# Nanobody replacements against glyoxalase domain-containing protein 5 homolog

## The starting design

The starting design is a nanobody that lays all three CDR loops and part of its framework against glyoxalase domain-containing protein 5 homolog from Dictyostelium discoideum. All structures and outcomes here are computed predictions, plausible but untested by experiment.

Target sequence: MFIDRLDHLVLTVSDIEKTCNFYENILGMKVITFGKDNERKALTFGNQKINLHKKGAEFEPKALLPTAGSADLCFITITPLHEVITELFQKNITIEEGPCERTGALSKPILSVYIRDPDYNLIEISNYK

Starting nanobody: DVQLVESGGGLVQPGGSLRLSCAASGFTSGLLSMGWFRQAPGKEREFIGSIWIRSGNIFYAVSEKGRFTISRDNSKNTLYLQMNSLRPEDTAVYYCAAAVRGRGIGFAYWGQGTLVTVSS

The predicted pose of the binder on its target:
């Protein structure tokens, strides 16, 4: 068996609408509605998505301990980091850590800043050098 | 509790200079950054620049580079905004803001603002 890529993941969130507003308006992701009766929401970007489960009303099958605020995610952008920082501050999103250098999945340097989403998940936003 | 008080606003002629101060109190730990914003009548609030407390690094919005200078007096917990070559377009209420770890995802604490008017 050979895994090719991560297709999607699920975030458990306290407030679906607040999460959608954050990821759409701050990170430029697209909100889609899907599933039976259009009950489900996801965030799309590139060739990937994040499905959203409301804490306490998760769809089955689910993680054993669905927990809001338990994620630590890194997103790559081609937007230069100086512009990223300006946009974040202009939109009243503060930067908890960075700019700083890290090692990305390609075993190459990335320049990163760290923010929090509405459930206080840790969100890293990075450029490859 | 955390309080921010701006001062130093007023009327100034075009081409003039003004120094704004922001006195911070009630901060002991978890302070991440402080920043300056402004809001002109009928416009959205605009980010000017910020300082990271631990590193002392200063970041400016690209549009404000060269005219405005941010500094901080650690001994007095005071943030400064030095504004030079002022223009009528700089007329706005200027706000000091602070971000604290664990207190929201943005600048959770804001001062009441100080008015800067640039006119002849």
């Amino acid at each position: 068996m050979f895994i090719d890529r991560l297709d999607h993941l699920v975030l458990t969130v306290s407030d679906i609408e607040k999460t959608c507003n954050f990821y759409e308006n701050i990170l430029g992701m697209k909100v889609i509605t899907f599933g039976k009766d259009n009950e489900r929401k996801a965030l799309t970007f590139g060739n990937q998505k994040i499905n959203l489960h409301k804490k306490g009303a998760e769809f089955e099958p689910k993680a054993l301990l669905p927990t809001a605020g338990s994620a630590d995610l890194c997103f790559i952008t081609i937007t230069p980091l100086h512009e990223v920082i300006t946009e974040l501050f202009q939109k009243n999103i503060t930067i908890e850590e960075g700019p700083c250098e890290r090692t990305g999945a390609l075993s190459k340097p990335i320049l990163s800043v760290y923010i929090r989403d509405p459930d206080y998940n840790l969100i890293e936003i990075s450029n490859y050098k | 509790d955390v309080q921010l008080v701006e001062s130093g606003g007023g009327l100034v002629q075009p081409g003039g200079s003004l120094r704004l101060s922001c006195a911070a109190s009630g901060f002991t730990s978890g302070l991440l950054s402080m920043g300056w914003f402004r809001q002109a009548p009928g416009k959205e609030r605009e980010f000017i620049g910020s300082i990271w407390i631990r590193s002392g690094n200063i970041f400016y919005a690209v549009s404000e580079k060269g005219r405005f200078t941010i500094s901080r007096d650690n001994s007095k917990n005071t943030l400064y905004l030095q504004m030079n070559s002022l223009r009528p377009e700089d007329t706005a209420v200027y706000y000091c803001a602070a971000a604290v770890r664990g207190r929201g995802i943005g600048f959770a604490y804001w001062g009441q603002g100080t008015l800067v008017t640039v006119s002849s």

Numbering is sequential along each chain and follows no antibody scheme. The binder's Phe47, Ser50, Trp52, Phe59 and Phe107 gather around Phe89 on a target helix. In CDR3, Ile105 rests against target Phe22, Ile93, Arg116 and Tyr120 and pairs its backbone with target Thr94. Binder Arg101 forms a salt bridge with target Glu96. Each step modifies the incumbent, the best design so far.

## Step 1: Leu32Ile and Trp52Phe

After Leu32Ile and Trp52Phe, the modelled interface is plausibly far more stable, and this variant becomes the incumbent. In CDR1, Ile32 meets target Glu96 as leucine did. In CDR2, Phe52 keeps target Phe89 and Ile95 and adds Pro99.

Elsewhere, binder Arg54 gains a salt bridge to target Glu97, while binder Tyr60 and Val62 reach target His82 and Glu83, respectively. The smaller ring may let CDR2 settle closer, though the two replacements are not separated here.

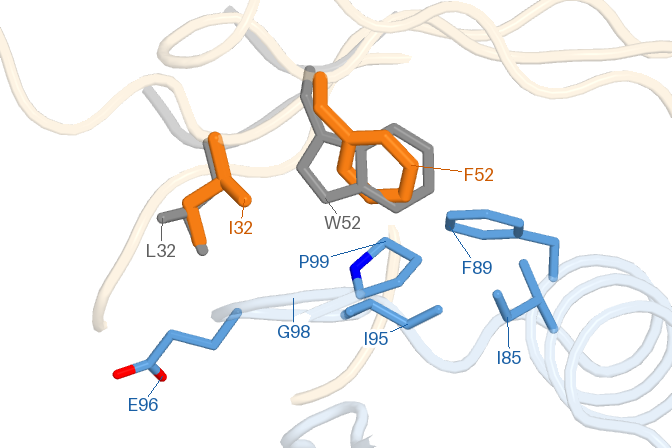
Trp52Phe and Leu32Ile, with old side chains gray, new ones orange, and target residues including Phe89, Ile95, Glu96 and Pro99 blue. In every panel, a dashed line is a polar contact in that particular model; the discussion ignores those that don't recur across predictions.

## Step 2: Ser50Trp and Gly106Thr

With Ser50Trp and Gly106Thr, predicted binding suffers badly, so the incumbent stays. Ser50 in CDR2 lies against target Phe89, and Gly106 in CDR3 skims target Asn92, Ile93 and Thr94. The variant has no reliable placement, so its contacts cannot be read. Either larger side chain could crowd a close approach.

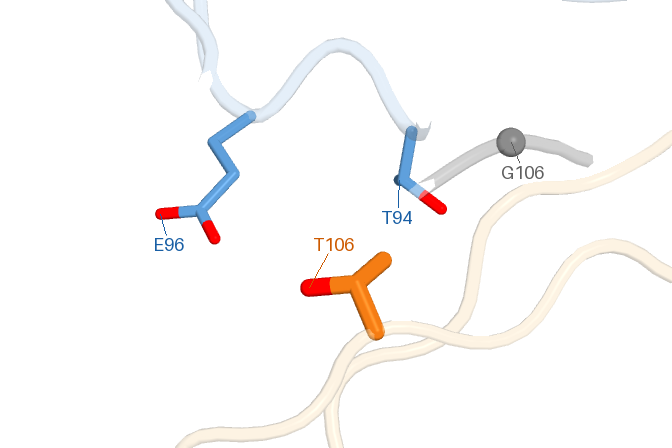
Gly106Thr near target Thr94 and Glu96, with the old binder overlaid on the new pose.

## Step 3: Ser33Thr and Ser55Arg

Ser33Thr and Ser55Arg appear to boost predicted binding, and both are carried forward. Neither serine had a lasting contact. Thr33 in CDR1 now leans on target Phe89, while Arg55 in CDR2 brushes target Pro99 and Cys100. Threonine's extra methyl group may help enclose the exposed ring, but the gain belongs to the pair.

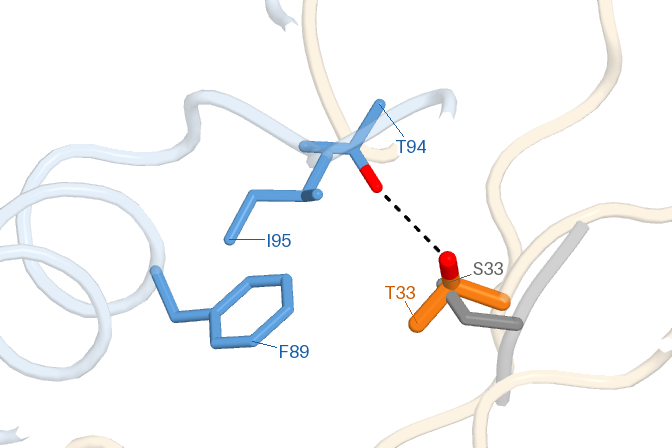
Ser33Thr beside target Phe89, Thr94 and Ile95.

## Step 4: Phe59Tyr and Gly104Leu

The variant with Phe59Tyr and Gly104Leu has much lower expected affinity than the incumbent and is dropped. Phe59 in CDR2 covers target His82, Ile85, Thr86 and Phe89, whereas Gly104 in CDR3 only grazes target Tyr120. No dependable arrangement emerges afterward. Burying a hydroxyl against the helix could be costly, as could losing a flexible glycine.

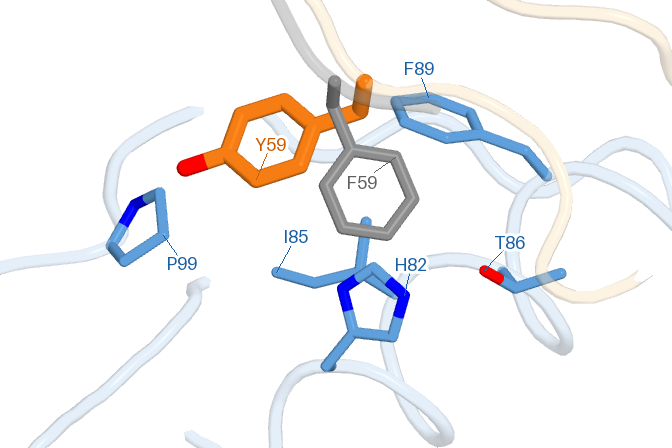
Phe59Tyr with target His82, Ile85, Thr86 and Phe89.

## Step 5: Phe107Tyr

The interface after Phe107Tyr is predicted to be far less stable, and phenylalanine stays. Both versions of this CDR3 residue touch target Phe89 and Asn92, with a backbone hydrogen bond to the latter.

Some contacts appear elsewhere, including a hydrogen bond from binder Gly106 to target Thr94. However, binder Thr33 loses target Phe89, and binder Val62 loses target His82 and Glu83. Accommodating the hydroxyl may shift the nanobody away from the helix.

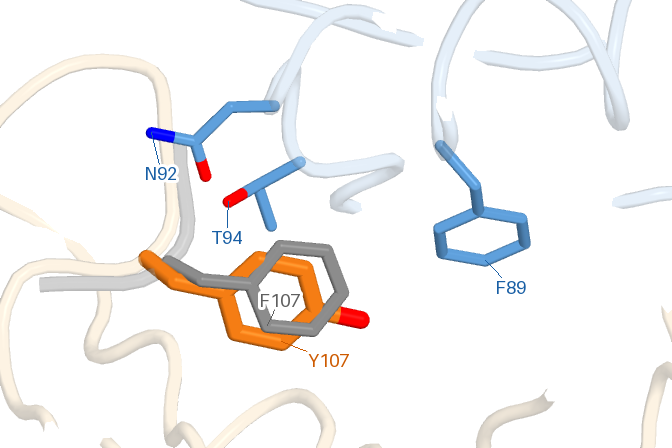
Phe107Tyr beside target Phe89, Asn92 and Thr94.

## Step 6: Ala99Gln and Gly104Met

With Ala99Gln and Gly104Met, modelled binding deteriorates sharply, and neither is kept. In the incumbent's CDR3, Ala99 sits against target Thr94 and Gly104 lightly meets target Tyr120. The variant cannot be placed with confidence. Both replacements put long side chains where there may be little room.

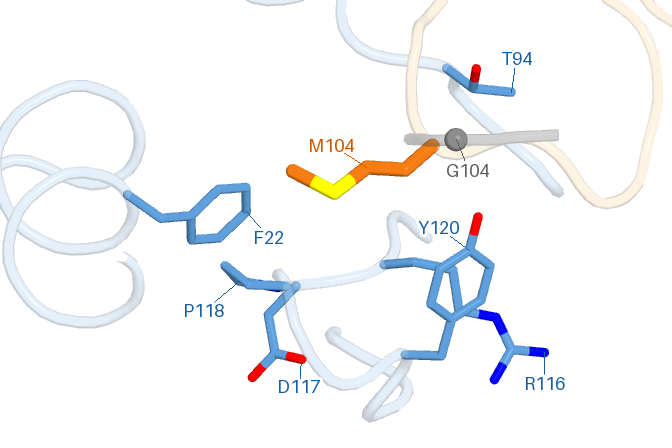
Gly104Met with target Phe22, Arg116, Asp117 and Tyr120.

## Step 7: Ala99Val and Ile105Val

Ala99Val and Ile105Val appear to compromise predicted binding severely, leaving the incumbent unchanged. Binder position 99 gains bulk where alanine met target Thr94. Position 105 loses a carbon where isoleucine met target Phe22, Ile93, Arg116 and Tyr120. The resulting pose is uncertain, so overfilling one site and underfilling the other are only possible explanations.

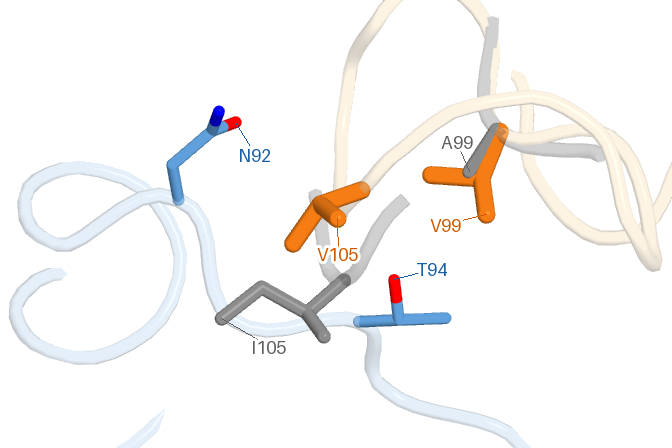
Ile105Val and Ala99Val near target Asn92 and Thr94, with the old binder overlaid on the new pose.

## Step 8: Ser50Met and Phe107Leu

The variant with Ser50Met and Phe107Leu has computed affinity similar to the incumbent's and does not displace it. Binder Met50 still touches target Phe89. Leu107 keeps its backbone hydrogen bond to target Asn92 but gives up packing there and on Phe89, which binder Phe59 also loses.

In return, binder Phe47 reaches target Thr86, and the binder's Gly104 backbone bonds to target Tyr120. These gains, or methionine's larger nonpolar surface, may offset the losses.

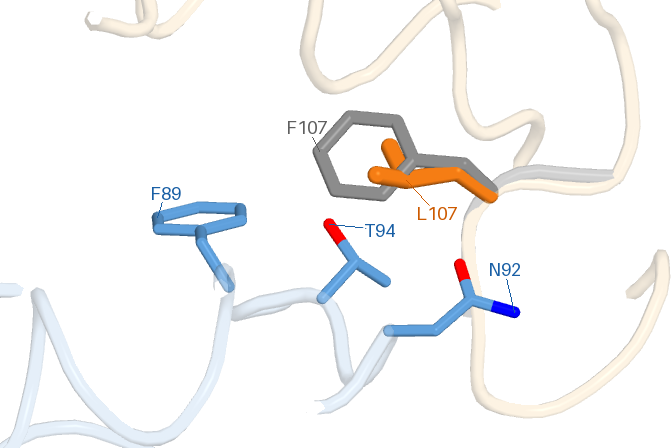
Phe107Leu beside target Phe89, Asn92 and Thr94.

## Step 9: Arg55Ser and Arg103Lys

After Arg55Ser and Arg103Lys, the modelled interface is about as stable as before, and the incumbent stands. Binder Ser55 loses arginine's faint contact with target Pro99 and Cys100. In CDR3, Lys103 retains both the charge and a glancing approach to target Tyr120. This hints that Thr33 matters more than Arg55 in step 3.

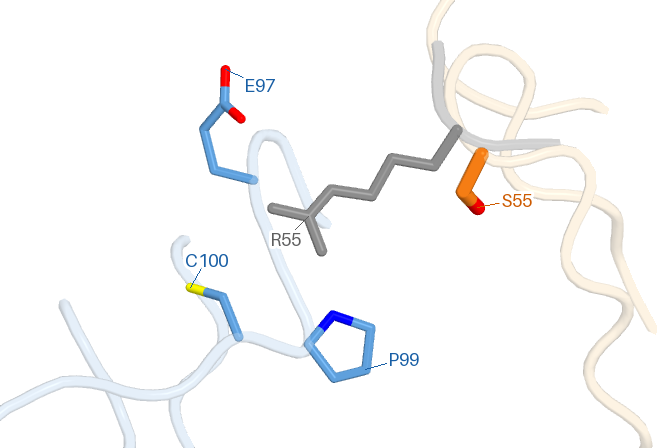
Arg55Ser near target Glu97, Pro99 and Cys100.

## Step 10: Phe59Ile and Arg103Trp

With Phe59Ile and Arg103Trp, predicted binding suffers greatly, and the pair is discarded. Binder Ile59 keeps target His82 and Ile85 but no longer reaches Thr86 or Phe89. Trp103 makes a backbone hydrogen bond to target Tyr120, which arginine only brushed.

Despite a few other new contacts, binder Phe52 loses target Ile95, and binder Val62 loses target His82 and Glu83. A branched side chain probably covers this helix less well than a flat ring, though tryptophan may share responsibility.

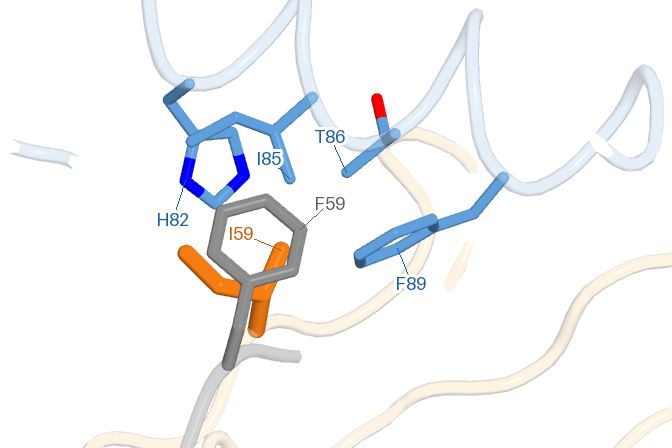
Phe59Ile with target His82, Ile85, Thr86 and Phe89.

## Step 11: Ile105Leu and Gly106Leu

Ile105Leu and Gly106Leu appear to weaken computed binding drastically, so neither is adopted. In the incumbent, this part of CDR3 runs along target Asn92 to Thr94, with Ile105 reaching target Phe22 and Tyr120. The variant finds no convincing pose. Altered branching at 105 or added bulk at 106 could disturb the backbone pairing.

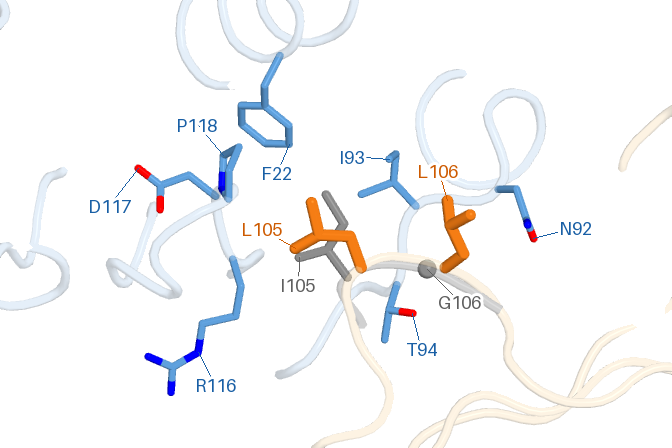
Ile105Leu and Gly106Leu with target Phe22, Asn92, Ile93, Thr94 and Arg116.

## Step 12: Thr33Ser and Ile105Val

The variant with Thr33Ser and Ile105Val has far lower predicted affinity, and the incumbent remains. Binder Ser33 loses target Phe89 and only skims Thr94. Val105 keeps target Phe22, Ile93 and the Thr94 pairing, but trades Arg116 and Tyr120 for Asp117.

New hydrogen bonds from binder Val105 and Arg55 to target Thr94 and Gly98, respectively, do not compensate. Each replacement removes one carbon, so reduced packing at either site is a plausible cause.

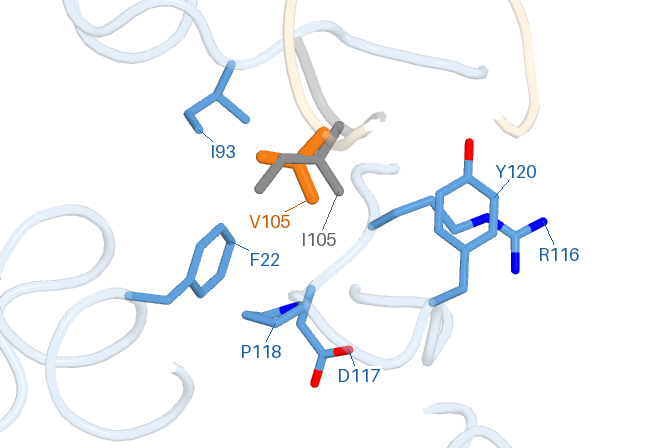
Ile105Val with target Phe22, Ile93, Arg116, Asp117 and Tyr120.

## Step 13: Phe107His

The interface after Phe107His is expected to be much less stable, and the replacement is dropped. Binder Phe107 lies against target Phe89 and Asn92, while the histidine variant yields no trustworthy placement. Since tyrosine also fares poorly and leucine is tolerated alongside Met50, this site seems to favor nonpolar side chains.

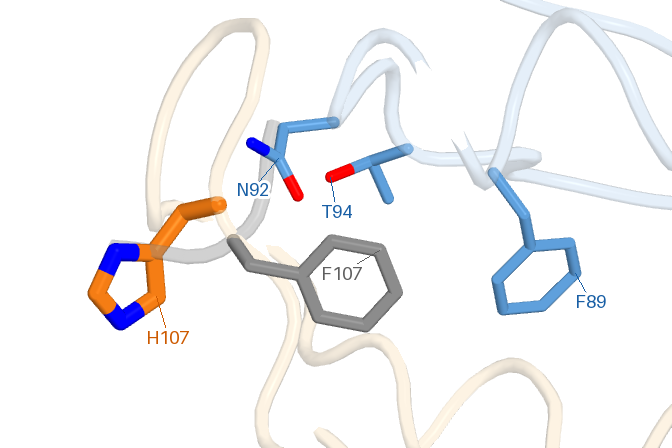
Phe107His beside target Phe89, Asn92 and Thr94.

## Step 14: Phe52Trp and Phe107Tyr

With Phe52Trp and Phe107Tyr, modelled binding falls steeply, and the incumbent holds. Binder Trp52 keeps target Phe89 and Ile95 and bonds to the Ile95 backbone, but loses Pro99. Tyr107 retains target Phe89 and the hydrogen bond to Asn92, without packing against the latter.

Binder Thr33 again leaves target Phe89, and binder Arg45 and Phe47 lose their backbone bonds to target Gln90. Binder Arg101 also approaches the like-charged target Arg116. Tyr107 is damaging alone, so tryptophan's share is unclear.

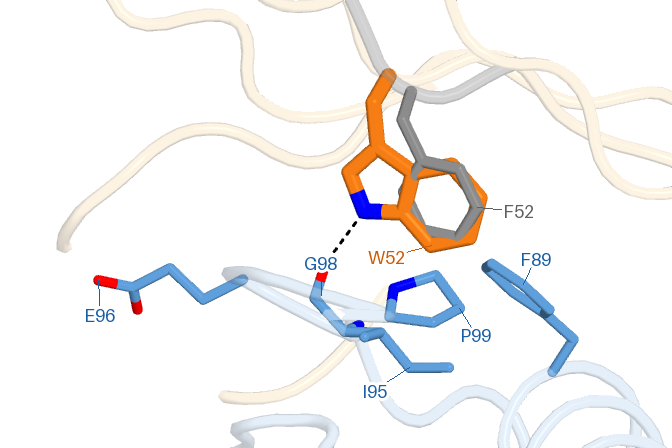
Phe52Trp with target Phe89, Ile95, Glu96 and Pro99.

## Step 15: Ile32Leu

Ile32Leu appears to boost predicted binding, and this variant becomes the incumbent. Both binder side chains rest on target Glu96, so the contacts do not explain the gain. The preference for the original leucine suggests that Phe52 drives the improvement in step 1, although the surrounding sequence has since changed.

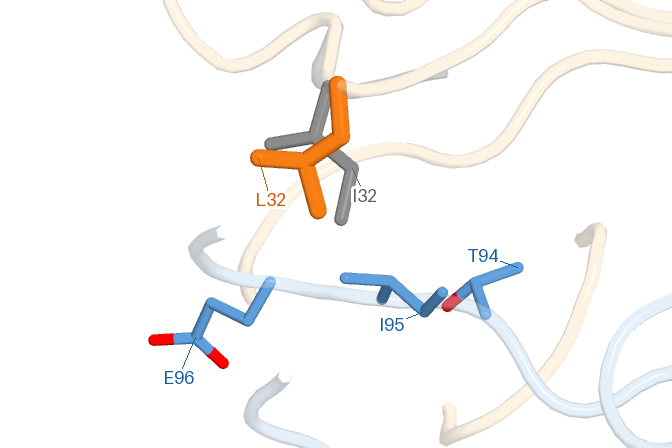
Ile32Leu beside target Thr94, Ile95 and Glu96.

## The resulting design

The best design overall: DVQLVESGGGLVQPGGSLRLSCAASGFTSGLLTMGWFRQAPGKEREFIGSIFIRRGNIFYAVSEKGRFTISRDNSKNTLYLQMNSLRPEDTAVYYCAAAVRGRGIGFAYWGQGTLVTVSS

It differs from the start by Ser33Thr, Trp52Phe and Ser55Arg. Its interface is confidently modelled, and its predicted binding is far better than the starting design's.

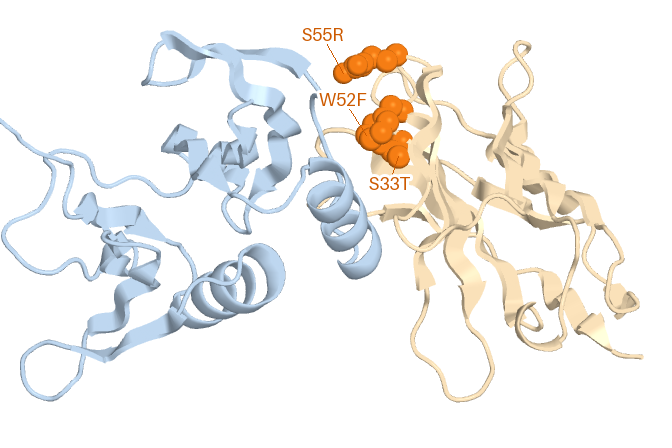
The whole complex, with the target pale blue, the binder pale orange, and side chains that differ from the start as orange spheres.

## What this target wants

The predictions favor a largely nonpolar enclosure of target Phe89, built from binder Thr33, Phe47, Phe52, Phe59 and Phe107. They also favor isoleucine at binder position 105, reaching target Phe22, Ile93, Arg116 and Tyr120 while pairing with the Thr94 backbone. Near the target's acidic Glu96 and Glu97, leucine is preferred to isoleucine at binder position 32, and binder Arg54 and Arg101 supply salt bridges. Binder positions 55 and 103 look more forgiving, accepting serine and lysine together.

The clearest thing to avoid is a polar ring at binder position 107. Evidence from paired replacements also argues against changing Phe59 or Ile105, placing tryptophan at 50, or enlarging Ala99, Gly104 or Gly106. In these models, extra hydrogen bonds seldom repay lost packing against the target's helix and adjoining loop.